Interviewer: How does a small protein grip a site that combines a strand's backbone hydrogen-bonding groups with aromatic side chains and an arginine-bearing helix? That is the problem posed by the rhizopine catabolism protein MocC from Pseudomonadota.

The target sequence is: MAQRWASRINHVHCKDVRADVLADVKNRKTSFLDAVLSGVFTVPGDGCVDYPPIMRLLKAQDYHGWLVVEAEQDPAIAHPLTYARLGYNNLSRLARDAGLI

The starting minibinder, 74 residues long, is: SPPAVRIEVIIPKPFPGRPPVRLRVDPAAMARDPALYERAFRESVRLLVEEGGMAEEAARRLAARIFATMRSLQ

Folding the sequences together gives this model.
């Protein structure tokens, strides 16, 4: 079995960020909790992270572990069911397009 | 056949005072095996209800939307 750095990783936590909110958070040097409440973090595919090259890298490395949909969000603002579905739909599409599934 | 990744969906705080619920999905295996699809669907609903505190109808709707995507991966 060929050893690859990707075969040593069992879980890839897939998160995303909103660019305009991120710029504002960085300028104010807000705390992590304040950043979460500002809505800067989101699910994969809903922000500015360029996922297709990342997925292609995982495919090239023969990754076969877990991709994890995750976002640090305030559930009072970001409805958990809506975002879970959005993140799953986006991530499954991104993974399929890259041949991971 | 090429190796297939699995997907875990974390649903934070579906009910106050409850831990996040983690739904685990193997899209390639479920696409090939209808019985596995059905078991995974029922298990996901059970986790959303029992650990997440969701009403069964809401849990079924969420699981159905996630699992509907599985069928398009074949």
């Amino acid at each position: 079995m060929a050893q690859r750095w990707a075969s040593r990783i069992n879980h890839v936590h897939c998160k995303d960020v909103r660019a305009d909110v991120l710029a504002d958070v960085k300028n104010r040097k807000t705390s992590f909790l304040d950043a979460v409440l500002s809505g800067v973090f989101t699910v994969p595919g809903d922000g500015c992270v360029d996922y297709p090259p990342i997925m292609r890298l995982l495919k090239a490395q023969d990754y076969h572990g877990w991709l994890v949909v995750e976002a640090e969000q305030d559930p009072a603002i970001a409805h958990p069911l809506t975002y879970a579905r959005l993140g799953y739909n986006n991530l499954s599409r991104l993974a399929r397009d890259a041949g991971l599934i | 056949s090429p190796p297939a990744v699995r997907i875990e969906v974390i649903i934070p705080k579906p009910f106050p005072g409850r831990p996040p619920v983690r739904l685990r999905v193997d899209p390639a295996a479920m696409a090939r095996d209808p019985a596995l699809y059905e078991r995974a669907f029922r298990e996901s609903v059970r986790l959303l209800v029992e650990e997440g505190g969701m009403a069964e109808e809401a849990a079924r709707r969420l699981a159905a939307r996630i699992f509907a995507t599985m069928r398009s991966l074949q």

Designer: Every structure and binding outcome here comes from a prediction model, not from measurement. The binder's first strand pairs with target Leu67 and Val69, while its third helix lies along the target helix carrying Arg85 and Tyr88. Each design is made from, and compared with, the best so far, called the baseline.

Interviewer: What happens when the binder takes Pro3 to Tyr, Val5 to Ile and Glu8 to Met?

Designer: Predicted affinity falls sharply. Originally Pro3 touches target His64, Val5 nestles among target residues including Tyr63 and Leu100, and Glu8 pairs with the target strand. The new design cannot be placed reliably, so no single change can be blamed.

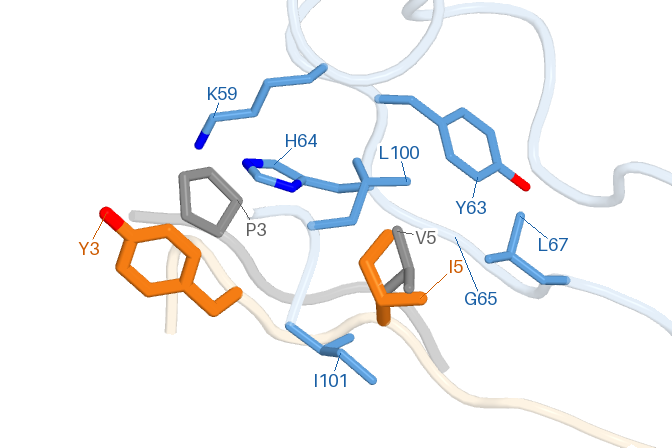
Binder Val5 to Ile and Pro3 to Tyr near target Tyr63, His64 and Leu100, with old side chains gray, new ones orange and target residues blue. Throughout, dashed lines are the polar contacts of just the one model drawn; the text goes by what most predictions agree on, which may be fewer bonds.

Interviewer: And Lys13 to Met, in a binder loop?

Designer: It is predicted to bind better and becomes the baseline. Lysine grazes target Pro75 and Pro80, and methionine only Pro75. However, binder Pro12 and Pro14 gain contacts with that proline patch, so the benefit may come from how the loop settles.

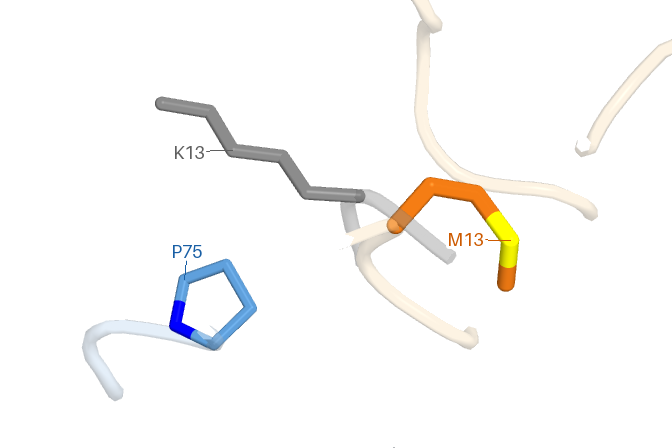
Binder Lys13 to Met beside target Pro75.

Interviewer: What about Arg6 to Phe, on the first strand?

Designer: That is expected to hurt. Phenylalanine keeps arginine's contact with target Trp66 and adds His11 and Val68, but the binder shifts. The backbone pairing rearranges and binder Val5 loses its hydrogen bond to target Leu100, which may outweigh the added packing.

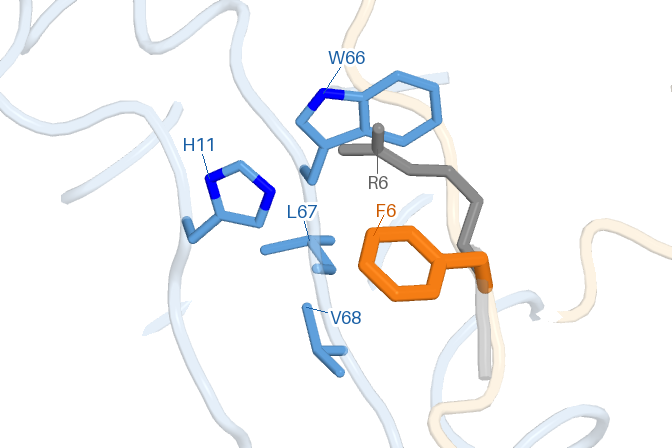
Binder Arg6 to Phe near target His11, Trp66 and Val68, with the old binder laid onto the new pose.

Interviewer: Ile66 to Met, on the third helix?

Designer: Predicted affinity rises, and Met66 joins the baseline. Isoleucine rests against target Tyr88, whereas methionine also reaches Arg85, and binder Phe67 now meets that tyrosine too. A flexible, unbranched chain plausibly fits better between the helices.

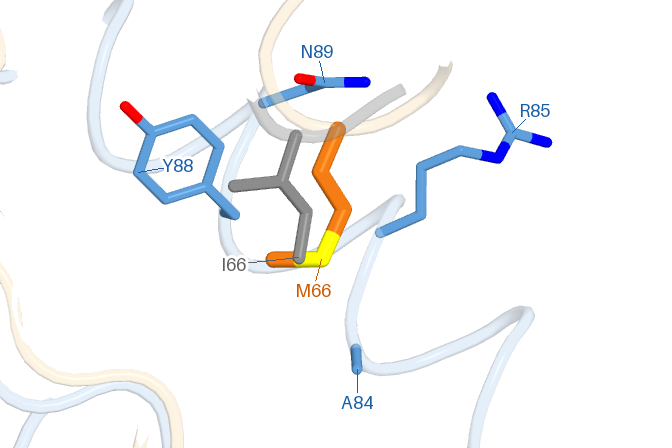
Binder Ile66 to Met beside target Arg85 and Tyr88.

Interviewer: And Thr69 to Met, one turn along?

Designer: It underperforms badly in silico. Threonine only brushes target Asn89 in this baseline, while methionine lies against Asn89 and Ser92. Binder Ala4 and Val5 lose contacts elsewhere, so the extra bulk may disturb the overall fit.

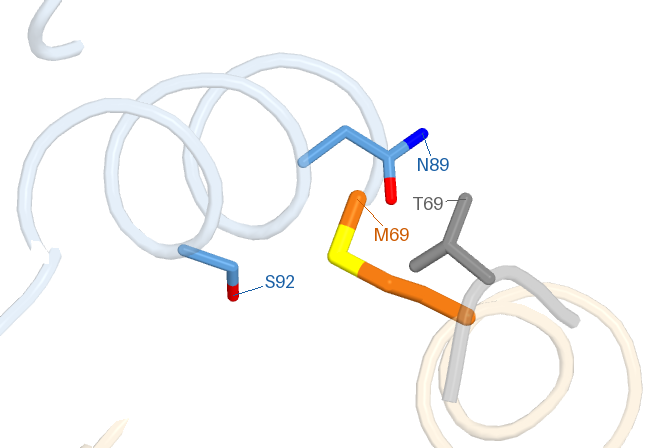
Binder Thr69 to Met beside target Asn89 and Ser92.

Interviewer: What does Arg24 to Lys do on the second strand?

Designer: Predicted affinity holds level, so the baseline stays. Both long, positive side chains lean on target Trp66 and appear interchangeable there.

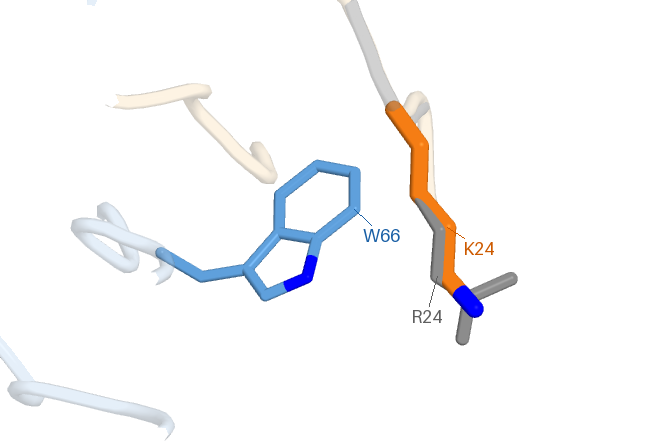
Binder Arg24 to Lys beside target Trp66.

Interviewer: Leu73 to Val, near the binder's end?

Designer: It performs about the same in silico and is not kept. Leucine touches target Arg96 and valine makes no lasting contact, suggesting that this interaction is dispensable.

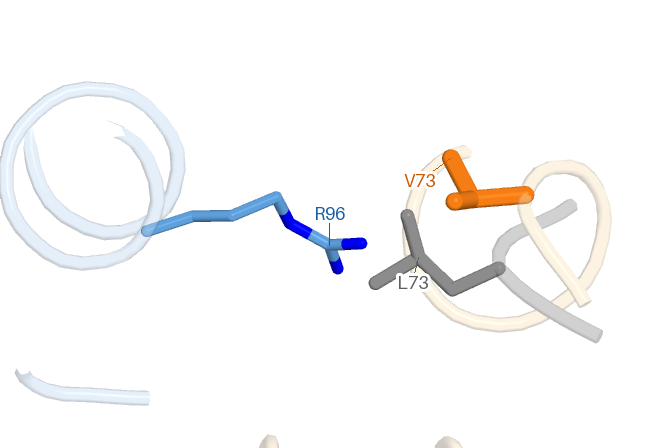
Binder Leu73 to Val near target Arg96.

Interviewer: How about Met13 to Glu, Val25 to Phe and Arg61 to Glu together?

Designer: This design outperforms the baseline in silico, and all three changes carry forward. Glu13 skims target Pro75 and Pro80, while position 61, on the third helix, has no steady contact before or after. On the second strand, Phe25 meets target Tyr88 as valine does. Its ring may cover the tyrosine better, but the credit cannot be divided here.

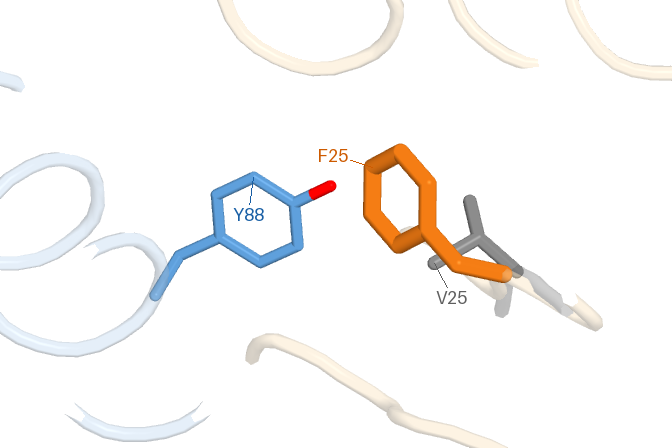
Binder Val25 to Phe beside target Tyr88.

Interviewer: And Leu73 to Met?

Designer: Predicted affinity is essentially unchanged, so leucine stays. Methionine adds target Arg93 and Ile101 to leucine's contacts with Ser92 and Arg96, showing that wider contact need not bring a gain.

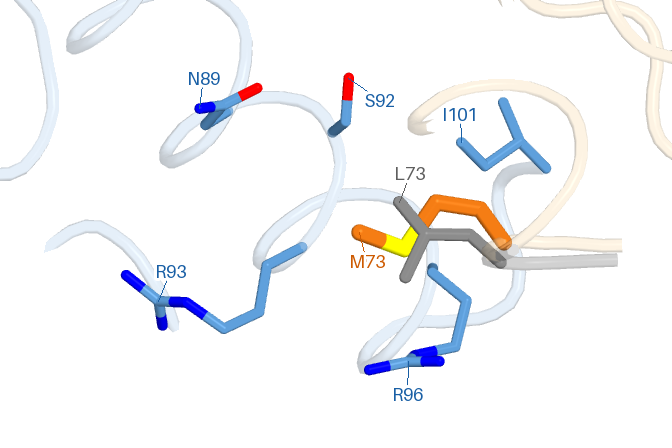
Binder Leu73 to Met among target Ser92, Arg93, Arg96 and Ile101.

Interviewer: What about Met70 to Tyr, on the same helix?

Designer: It is predicted to bind far worse. Methionine scarcely reaches target Tyr88, whereas tyrosine presses against it and forms a hydrogen bond. Those contacts do not explain the loss, though crowding is possible.

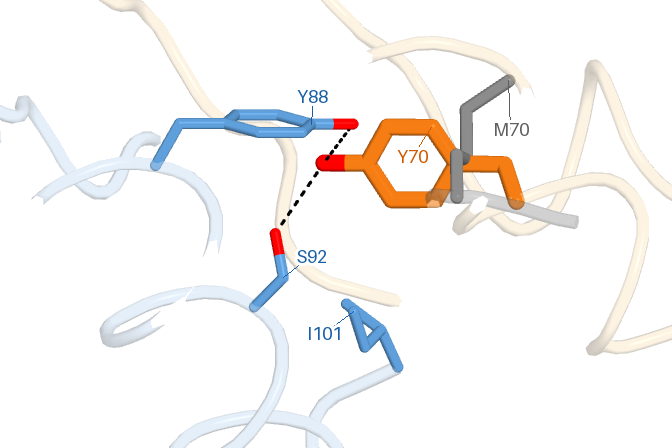
Binder Met70 to Tyr near target Tyr88, Ser92 and Ile101.

Interviewer: Ala4 to Gly, in the binder's opening loop?

Designer: That is expected neither to help nor to hurt, and alanine remains. Either residue only grazes target His64 and Leu100, so the methyl group seems to matter little.

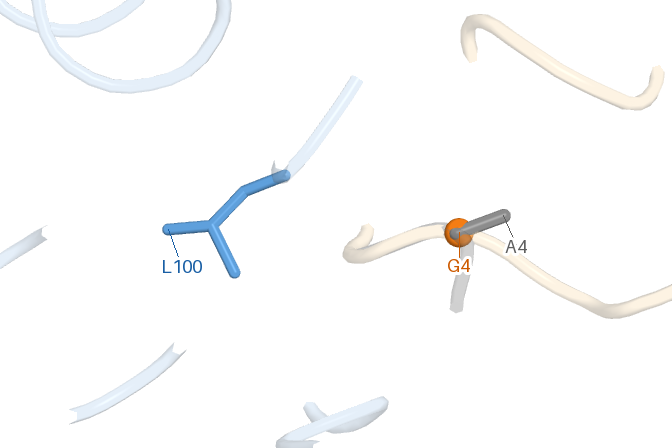
Binder Ala4 to Gly near target Leu100.

Interviewer: What happens with Met66 to Trp?

Designer: Predicted affinity falls steeply. Methionine has both packing and a backbone-involving hydrogen bond with target Tyr88. Tryptophan loses both and lies against target Ala84 and Arg85, probably because its rigid rings cannot fit the same space.

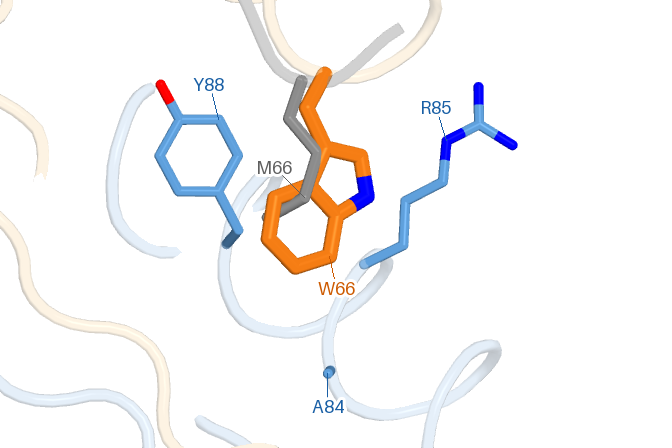
Binder Met66 to Trp near target Ala84, Arg85 and Tyr88.

Interviewer: And Phe25 to Leu?

Designer: The design underperforms by a wide margin in silico. Leucine still touches target Tyr88, but binder Met66 loses its hydrogen bond to that residue. This single change suggests that phenylalanine's size or flat ring matters beyond simply being hydrophobic.

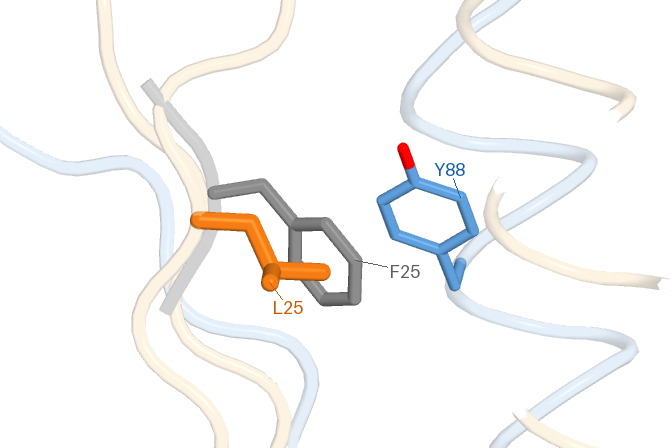
Binder Phe25 to Leu beside target Tyr88.

Interviewer: How do Glu8 to Arg, Arg24 to Ala and Met66 to Leu fare?

Designer: Together they are expected to hurt greatly. Arg8 preserves the strand pairing, Ala24 still touches target Trp66, and Leu66 keeps target Tyr88 while adding Arg85. The contacts offer no clear cause, and no change is tested separately.

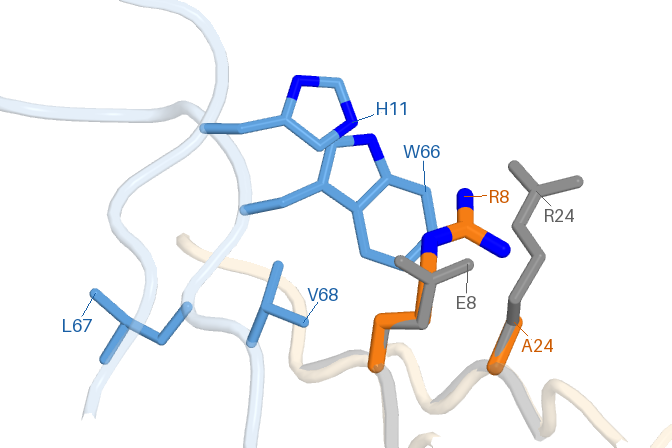
Binder Glu8 to Arg and Arg24 to Ala near target Trp66 and Val68.

Interviewer: And Ala4 to Ser, Met66 to Ile and Leu73 to Met?

Designer: Predicted binding is much worse. Ser4 loses a faint contact with target Leu100, and Met73 shifts toward target Asn89 and Arg93. Ile66 loses the hydrogen bond and most of the contact with target Tyr88. The earlier single changes make position 66 the likeliest cause, though this design cannot prove it.

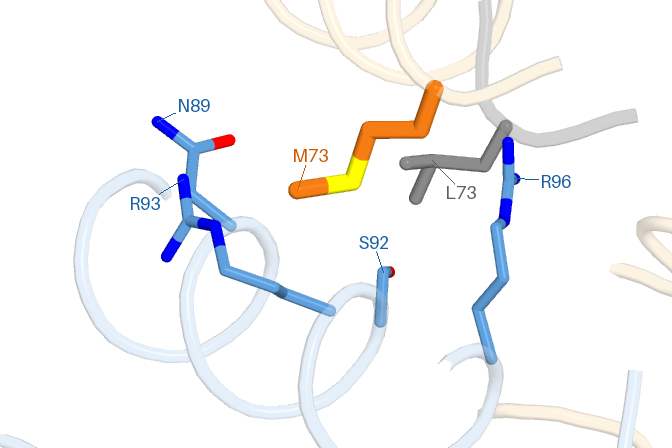
Binder Leu73 to Met near target Asn89, Arg93 and Arg96.

Interviewer: What about Arg65 to His, Met70 to Tyr and Leu73 to Phe, all on the third helix?

Designer: Predicted affinity falls a long way. His65 replaces a like-charge pairing with a hydrogen bond to target Arg85, Tyr70 meets target Tyr88 more fully, and Phe73 adds target Ile101. These look favorable, but Tyr70 alone brings a large predicted loss and may do so here.

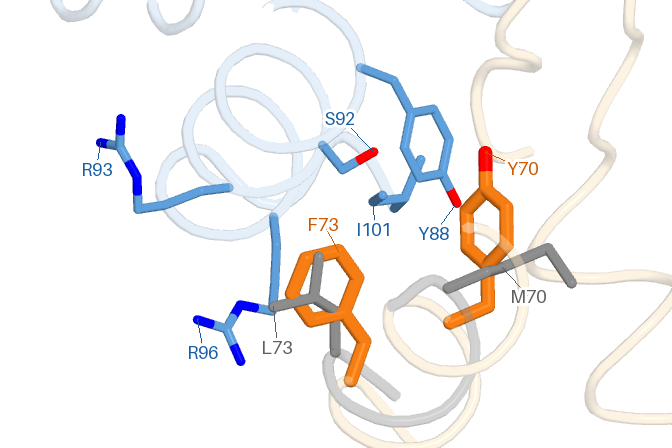
Binder Leu73 to Phe and Met70 to Tyr near target Tyr88, Arg96 and Ile101.

Interviewer: Glu8 to Gln, on the first strand?

Designer: It roughly ties in silico, so the baseline stands. Glutamine keeps the packing against target Trp66 and Val68 and the backbone bonds to Leu67 and Val69. The negative charge appears unnecessary.

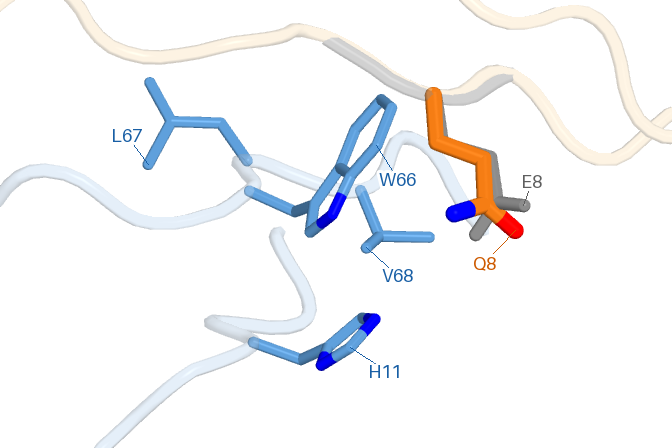
Binder Glu8 to Gln beside target Trp66, Leu67 and Val68.

Interviewer: And Pro27 to Leu, in the first helix?

Designer: It is predicted to bind worse. Both residues touch target Ile101, so the contacts leave this unexplained. Proline's rigidity may help shape the binder where strand gives way to helix.

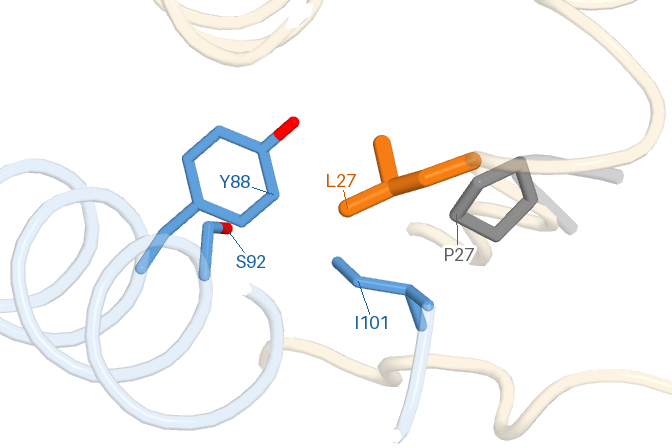
Binder Pro27 to Leu near target Tyr88, Ser92 and Ile101.

Interviewer: What about Val5 to Lys, Ile11 to Lys and Arg65 to Leu?

Designer: Predicted affinity falls heavily, and no dependable binding arrangement emerges. In the baseline, Val5 sits against target Tyr63, Leu67 and Leu100, Ile11 against target Pro80, Leu81 and Ala84, and Arg65 beside target Arg85. Putting charges into two hydrophobic patches is a plausible cause, although the three effects cannot be separated.

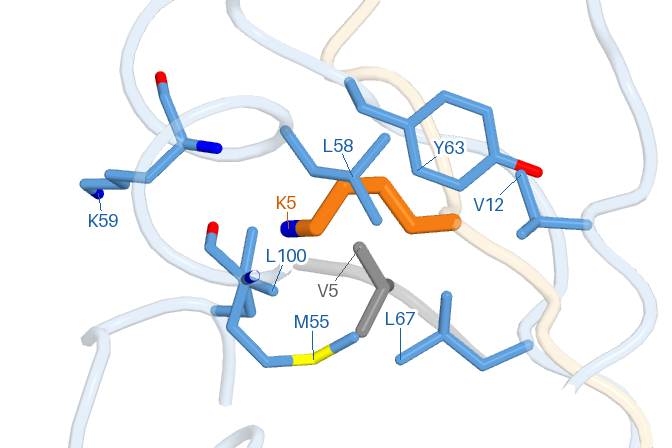
Binder Val5 to Lys near target Tyr63, Leu67 and Leu100, with the variant laid onto the earlier design's pose.

Interviewer: Which design comes out best overall?

Designer: The one carrying Lys13 to Glu, Val25 to Phe, Arg61 to Glu and Ile66 to Met, which is predicted to bind far better than the start and has a confidently modelled interface.

Its sequence is: SPPAVRIEVIIPEPFPGRPPVRLRFDPAAMARDPALYERAFRESVRLLVEEGGMAEEAARELAARMFATMRSLQ

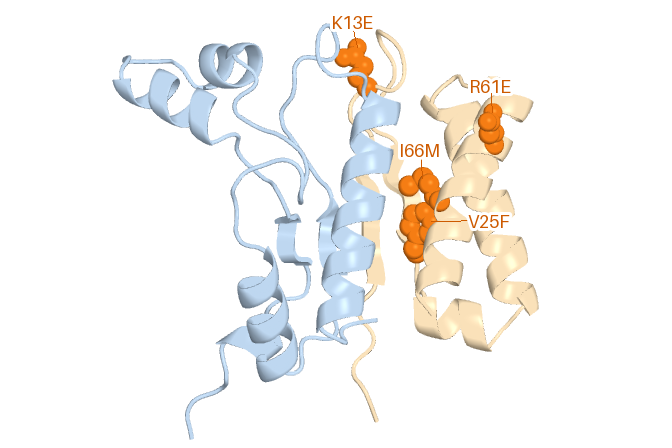
The whole final complex, with the target pale blue, the binder pale orange and side chains that differ from the start as orange spheres.

Interviewer: So what does this target want from a binder?

Designer: The predictions favor a strand whose backbone, at binder positions 6, 8 and 10, pairs with target Gly65, Leu67 and Val69, flanked by hydrophobic binder Val5 and Ile11. Around target Tyr88, they favor an aromatic ring at binder position 25 and a flexible methionine at 66, alongside Ile7 and Val9. They also favor keeping binder Arg6, Pro27 and the small, polar Thr69.

Binder positions 4, 8, 24 and 73 tolerate the modest single changes described. The predictions argue against phenylalanine at 6, bulkier residues at 66, 69 and 70 and, less certainly, lysine at 5 or 11. Added contacts alone are a poor guide here, since several designs gain them while predicted affinity falls.